Researcher: The target is an MbcA/ParS/Xre antitoxin family protein from Pseudomonadaceae.

Target sequence: MGSADGYLSAAMSLQASEVFCRLVETLDALLELYEGDLEGALRWLTAPNVVLANERPVELLATEAGTRAVQQAIHAIEYGLPV

Starting nanobody, numbered sequentially along the chain: QVQLQESGGGLVQPGGSLRLSCAASGFLSSIDIARWYRQAPGEEREFVAFINLRKDRTNYADSVKGRFTISRDNGKNTLYLQMNSLKPEDTAVYFCVALERSGNLSWGQGTQVTVSS

Structure prediction before any mutation:
């Protein structure tokens, strides 16, 4: 190994792992917020959200900046802060 | 966007009871979950009670279990926190917070509860 194909495959695999970890972390936080109501957590994650400019939070997880916006929204809910 | 207004706070002796109200400007059916928080002077805001309005499921902080009950009246678009067997450590400003189906987070101004002899 040491070919450009191997490096590209490893880079793409690392990027996919990062997105997956952000998804798991976000869903865990939402499940805690919803006290185990998976249906409610998944709806929040997949539906347009007015505090996120009507973006779907799950789609925002594709980028680091989008993930920060989603995590800030969840943090505000967890601590009862205005968004 | 729902607006929330708390009321029902006041001064009460240890062992007494209060019922806090959280009146919503819109229908409770637009709200997924609601929580009560409290904050004593110089302390961080503390979770008190939770209700999942979709499932009628509730949960409470350990410090208030068995003494506090969260509930709702859909006809009045109002959430309640019944507080029994009050203790001095329950002294705080109490806030209600609602997460709407739309994703909006709404919170009230707070109501003071003081428990002292």
């Amino acid at each position: 190994m040491g070919s450009a194909d191997g490096y590209l495959s490893a880079a793409m695999s690392l990027q996919a792992s990062e997105v997956f970890c952000r998804l798991v972390e976000t869903l865990d936080a939402l499940l805690e917020l919803y006290e185990g109501d998976l249906e409610g957590a998944l709806r929040w994650l997949t539906a347009p959200n007015v505090v996120l400019a009507n973006e779907r939070p799950v789609e925002l997880l594709a980028t680091e900046a989008g993930t920060r916006a989603v995590q800030q929204a969840i943090h505000a809910i967890e601590y009862g802060l205005p968004v | 966007q729902v607006q929330l207004q708390e009321s029902g706070g006041g001064l009460v002796q240890p062992g007494g009871s209060l019922r806090l109200s959280c009146a919503a400007s819109g229908f409770l059916s637009s709200i997924d979950i609601a929580r009560w928080y409290r904050q004593a002077p110089g302390e961080e805001r503390e979770f008190v009670a939770f209700i999942n309005l979709r499932k009628d499921r509730t949960n409470y902080a350990d410090s208030v279990k068995g003494r506090f009950t969260i509930s709702r009246d859909n006809g009045k678009n109002t959430l309640y926190l019944q507080m029994n067997s009050l203790k001095p450590e329950d002294t705080a400003v109490y806030f209600c917070v609602a997460l709407e189906r739309s994703g909006n987070l709404s919170w009230g101004q707070g109501t003071q509860v003081t428990v002292s002899s």

All structures and binding effects here are computed, not measured.

What is the expected outcome of valine in place of the binder's Ile33 and tyrosine in place of Asn59?

Modeller: Binding is likely impaired relative to the start, which remains the running best. Ile33 rests against target Leu33 and Tyr34, while Asn59 hydrogen-bonds to target Glu35. Valine may underfill that hydrophobic patch and tyrosine may overshoot the glutamate, but the mutant has no reliable pose to check.

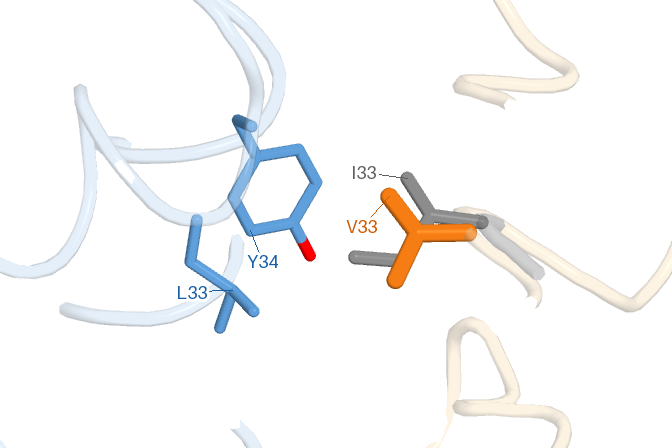
Valine in place of Ile33 near target Leu33 and Tyr34, with the old side chain gray, the new orange and target residues blue. Here and below, any dashes link polar atoms that lie close in one sampled model; some don't hold up in repeat predictions, and the text doesn't count them.

Researcher: What happens to affinity with glutamate in place of Asp32, leucine in place of Ile33 and tyrosine in place of Phe50?

Modeller: Predicted affinity falls. All three original residues touch target Tyr34, with Asp32 hydrogen-bonding to it and forming a salt bridge with target Arg43. The new contacts are uncertain, but even conservative changes may together spoil the fit around that ring.

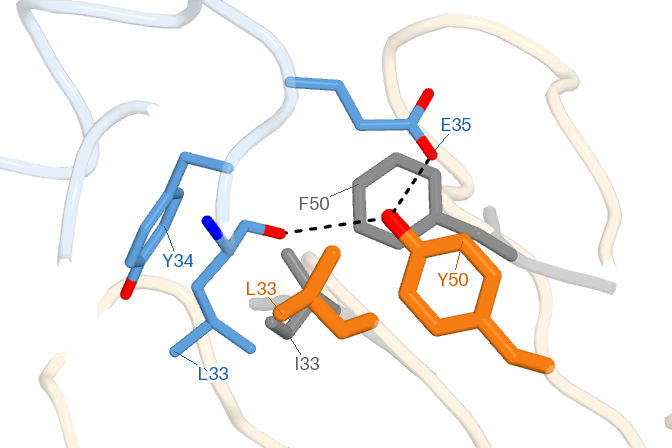
Tyrosine in place of Phe50 and leucine in place of Ile33, near target Leu33, Tyr34 and Glu35.

Researcher: Would glutamine in place of Ile33 and asparagine in place of Phe50 hurt the binder's grip?

Modeller: Yes, binding is predicted to weaken, and no convincing complex emerges. Polar amides probably cover target Leu33 and Tyr34 less well than the hydrophobic side chains they replace.

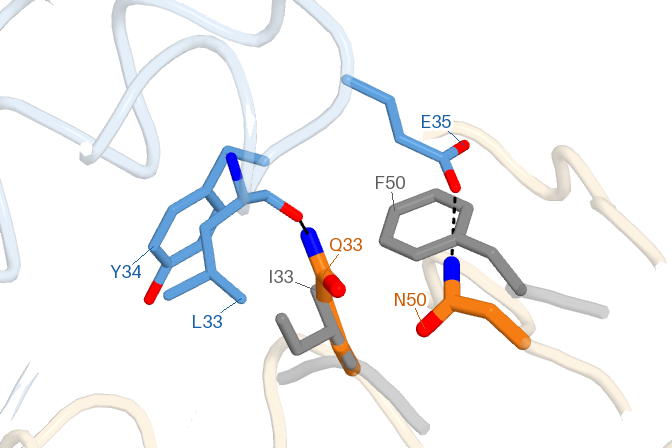
Glutamine in place of Ile33 and asparagine in place of Phe50, near target Leu33, Tyr34 and Glu35.

Researcher: How should tyrosine in place of Arg35 and isoleucine in place of Ser102 compare with the running best?

Modeller: Binding is expected to be impaired. Arg35 hydrogen-bonds to the backbone of target Leu33, and Ser102 pairs backbone to backbone with target Val50. Either link could be disturbed, though the mutant cannot be placed confidently.

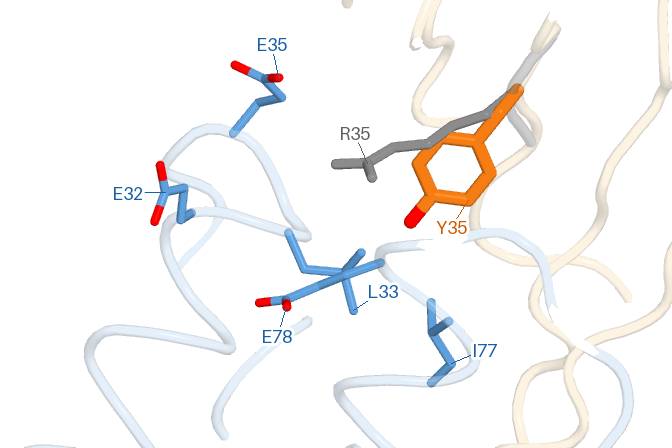
Tyrosine in place of Arg35, laid onto the earlier pose near target Leu33 and Ile77.

Researcher: What do tryptophan in place of Asp32 and histidine in place of Arg57 do to affinity?

Modeller: Computed affinity drops, leaving the pose unresolved. Arg57 only grazes the target, whereas Asp32 has polar bonds to target Tyr34 and Arg43. A bulky, uncharged indole may suit those partners poorly, but neither substitution is tested alone.

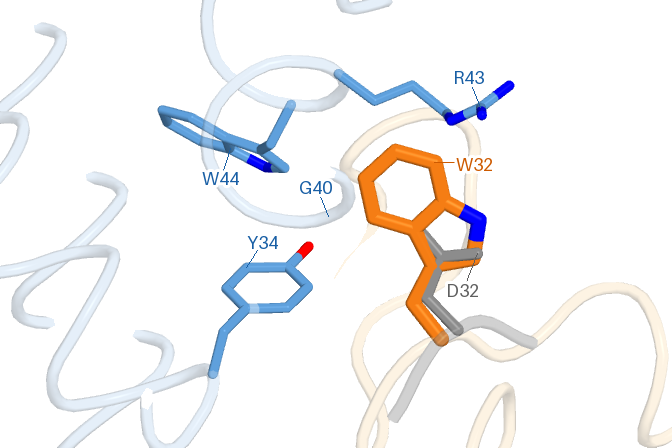
Tryptophan in place of Asp32, near target Tyr34, Arg43 and Trp44.

Researcher: Would arginine in place of Asp32, with glutamine in place of both Arg35 and Arg57, hurt binding?

Modeller: Yes, the prediction is weaker binding, without a dependable structure. The new arginine would plausibly repel target Arg43, and glutamine at 35 may be too short to reach the target backbone.

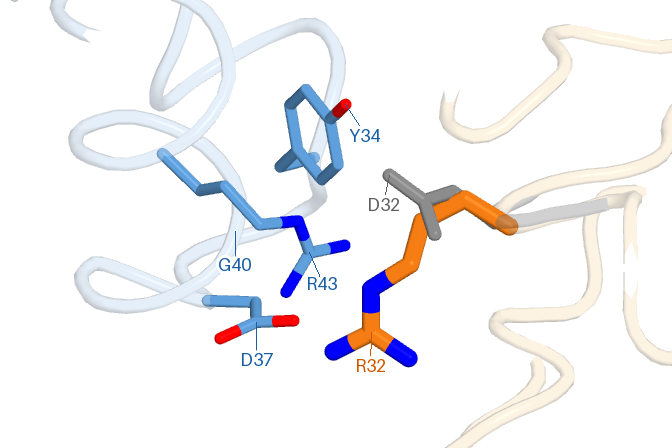
Arginine in place of Asp32, laid onto the earlier pose near target Tyr34 and Arg43.

Researcher: What is expected from tyrosine in place of Asp32, phenylalanine in place of Arg35 and histidine in place of Lys55?

Modeller: Modelled binding is poorer than the running best's. The new arrangement is unclear, but the mutant gives up charges that pair with target Arg43 and Glu39, and phenylalanine cannot supply Arg35's hydrogen bond.

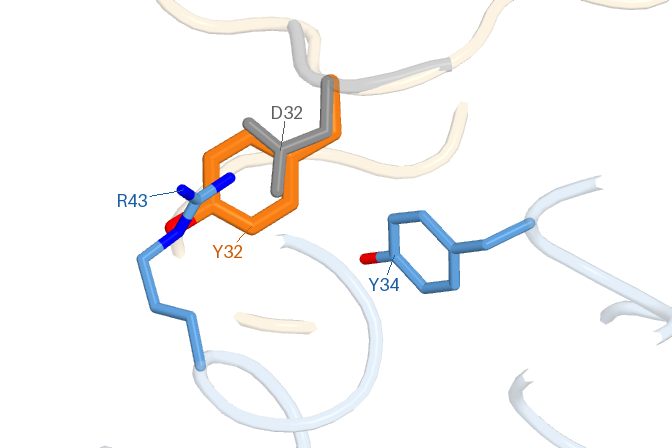
Tyrosine in place of Asp32, laid onto the earlier pose near target Tyr34 and Arg43.

Researcher: How does affinity respond to glutamate in place of Asp32, proline in place of Val97 and asparagine in place of Leu99?

Modeller: It is predicted to fall. Leu99 lies against target Tyr34 and Ile77, and Val97 against target Gly80. Lacking a trustworthy pose, I can only infer that asparagine sacrifices hydrophobic contact and proline may distort the strand entering CDR3.

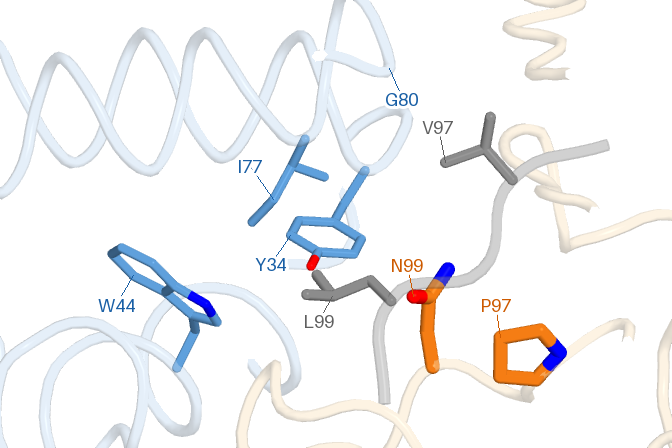
Asparagine in place of Leu99 and proline in place of Val97, near target Tyr34, Ile77 and Gly80.

Researcher: Would aspartate in place of Arg54 and alanine in place of Asn104 loosen the grip?

Modeller: No, predicted binding improves, and this becomes the running best. Arg54, in CDR2, forms salt bridges with target Asp37 and Glu39 but sits near the positive target Arg43. Aspartate loses those bridges and merely brushes Arg43, while alanine retains little of Asn104's contact with target Val50. Relief of repulsion might contribute, but the contacts do not clearly explain the gain.

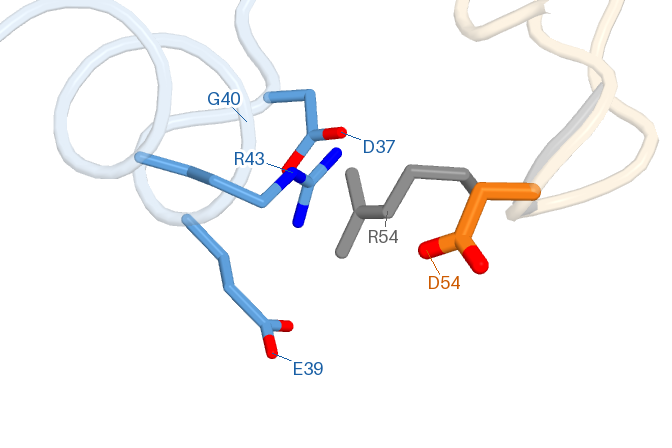
Aspartate in place of Arg54, near target Asp37, Glu39 and Arg43.

Researcher: What is the expected outcome of leucine in place of Ile33 and arginine back in place of Asp54?

Modeller: Binding is likely comparable, so the running best stays. Leucine covers target Leu33 and Tyr34 as isoleucine does, and arginine regains both its salt bridges and its like-charged neighbor. This suggests that Asp54 is not essential, although the substitutions could offset each other.

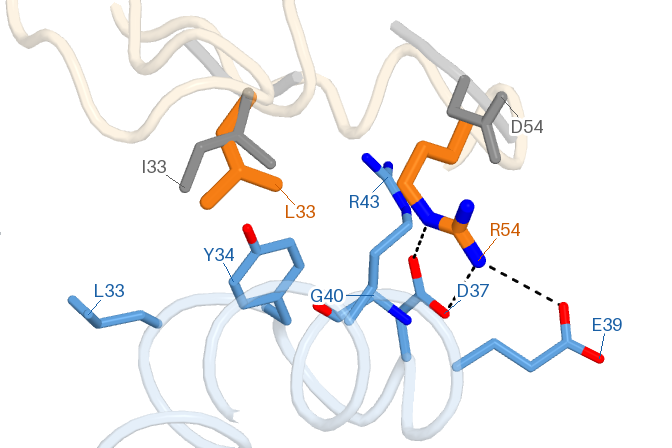
Arginine in place of Asp54 and leucine in place of Ile33, near target Leu33, Tyr34, Asp37 and Glu39.

Researcher: What happens to affinity with threonine in place of both Ser102 and Leu105, and histidine in place of Gly103?

Modeller: Computed affinity falls. Histidine adds packing against target Trp44, Ala47 and Asn49, but position 102 loses its backbone bond to target Val50, and position 105 keeps target Ile77 while losing Ala76. Binder Arg45 also loses a hydrogen bond. The added packing apparently cannot compensate.

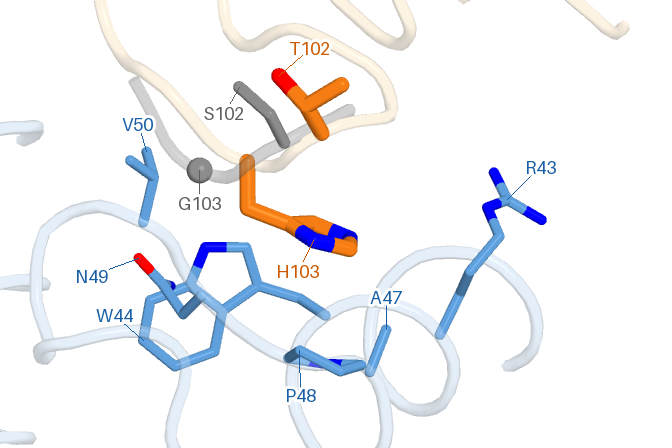
Histidine in place of Gly103 and threonine in place of Ser102, near target Trp44, Asn49 and Val50.

Researcher: Would lysine in place of Arg35 and alanine in place of Leu99 hurt the grip?

Modeller: Yes, predicted binding weakens greatly, with no credible pose. Alanine probably leaves a gap beside target Tyr34 and Ile77, while lysine keeps the charge but perhaps not arginine's fit against target Leu33.

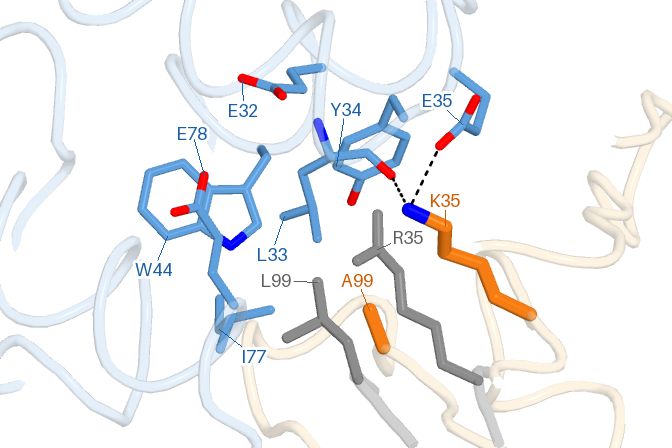
Lysine in place of Arg35 and alanine in place of Leu99, near target Leu33, Tyr34 and Ile77.

Researcher: How should tyrosine in place of Asp32 and arginine in place of Phe50 fare?

Modeller: Binding is expected to be severely impaired. Both original residues contact target Tyr34. Arginine might seem a match for nearby target Glu35, but no reliable complex supports that pairing, and disrupted packing around Tyr34 may matter more.

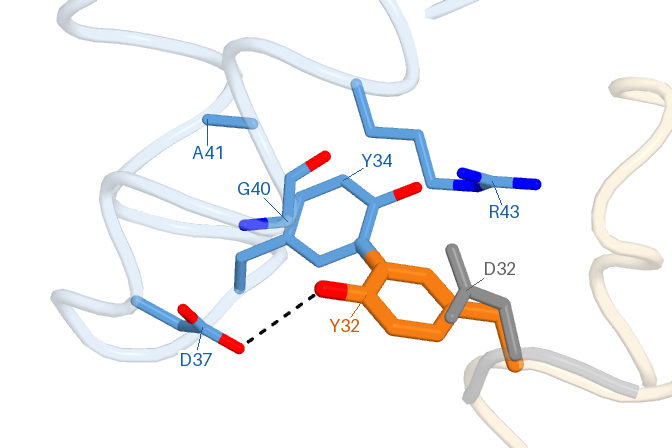
Tyrosine in place of Asp32, near target Tyr34, Asp37 and Arg43.

Researcher: Where does affinity go with aspartate in place of both Arg35 and Arg101, and isoleucine in place of Leu99?

Modeller: Predicted affinity falls sharply, and the pose is undetermined. Aspartate at 101 could ease repulsion from target Arg43, but at 35 it cannot donate a hydrogen bond to the target backbone. Isoleucine's different branching may also fit poorly.

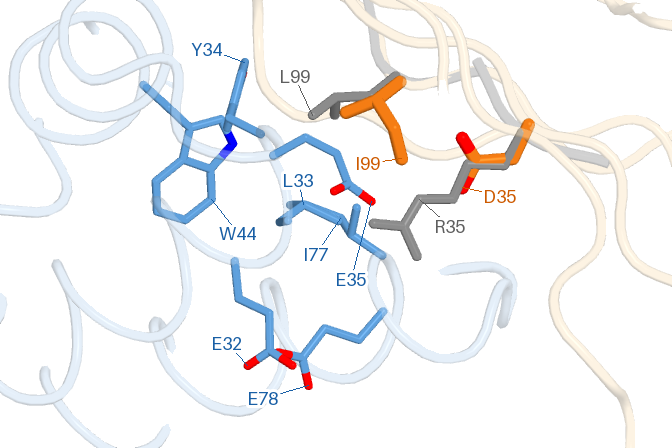
Aspartate in place of Arg35 and isoleucine in place of Leu99, laid onto the earlier pose near target Leu33, Tyr34 and Ile77.

Researcher: Would arginine in place of Asp54, threonine in place of Lys55 and asparagine in place of Arg101 hurt binding?

Modeller: No, modelled binding improves, and all three enter the running best. Arg54 takes over Lys55's salt bridge to target Glu39, while Thr55 skims target Asp37. Asn101 has no steady contact but removes a positive charge near target Arg43, perhaps making Arg54 easier to accommodate. The gain comes despite Asp32 losing its salt bridge.

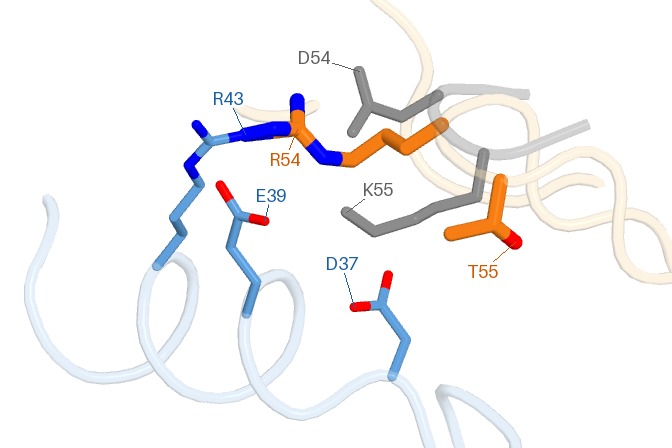
Arginine in place of Asp54 and threonine in place of Lys55, near target Asp37, Glu39 and Arg43.

Researcher: What is expected from tryptophan in place of Arg35 and asparagine in place of Ser102?

Modeller: Binding is predicted to improve, so both are kept. Tryptophan trades hydrogen bonds to the target backbone for packing against target Leu33. Asn102 preserves the backbone bond to target Val50 and also nestles against it. Elsewhere, Arg54 gains contact with target Gly40, and binder Tyr37 loses a hydrogen bond. Better packing may explain the result, but neither substitution earns sole credit, and other aromatics at 35 appear in losing mutants.

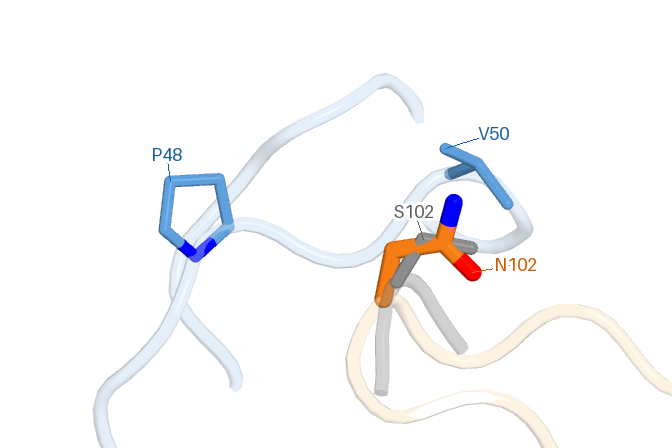
Asparagine in place of Ser102, near target Pro48 and Val50.

Researcher: Which design is best overall?

Modeller: That mutant, which differs from the start by Trp35, Thr55, Asn101, Asn102 and Ala104. Its predicted binding is far better than the start's, with moderate confidence in the interface.

Final sequence: QVQLQESGGGLVQPGGSLRLSCAASGFLSSIDIAWWYRQAPGEEREFVAFINLRTDRTNYADSVKGRFTISRDNGKNTLYLQMNSLKPEDTAVYFCVALENNGALSWGQGTQVTVSS

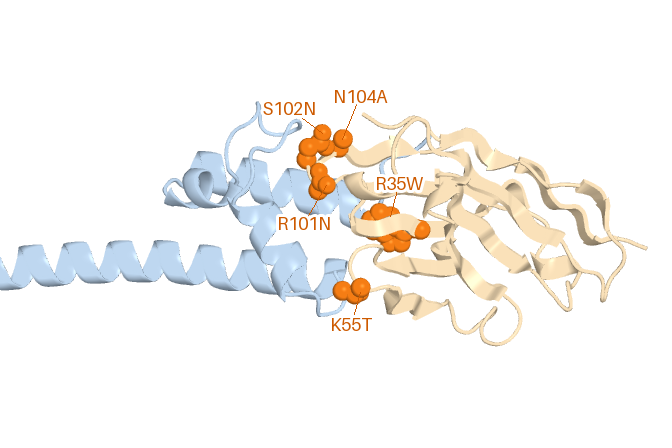
The final complex, with the target pale blue, the binder pale orange and side chains differing from the start as orange spheres.

Researcher: What does this target want from a binder?

Modeller: The predictions favor hydrophobic side chains at binder positions 33, 35, 99 and 105, covering target Leu33, Tyr34 and Ile77, with Phe50 alongside. They favor keeping Asp32 bonded to target Tyr34, and serine or asparagine at 102 with its backbone paired to target Val50. The target's acidic Glu35, Asp37 and Glu39 are met by binder Asn52, Arg54, Arg57 and Asn59.

They disfavor polar replacements at 33, 50 and 99, bulk at 32, beta-branching at 102 and probably crowded positive charge near target Arg43. Because every mutant combines substitutions, each of these preferences remains an inference.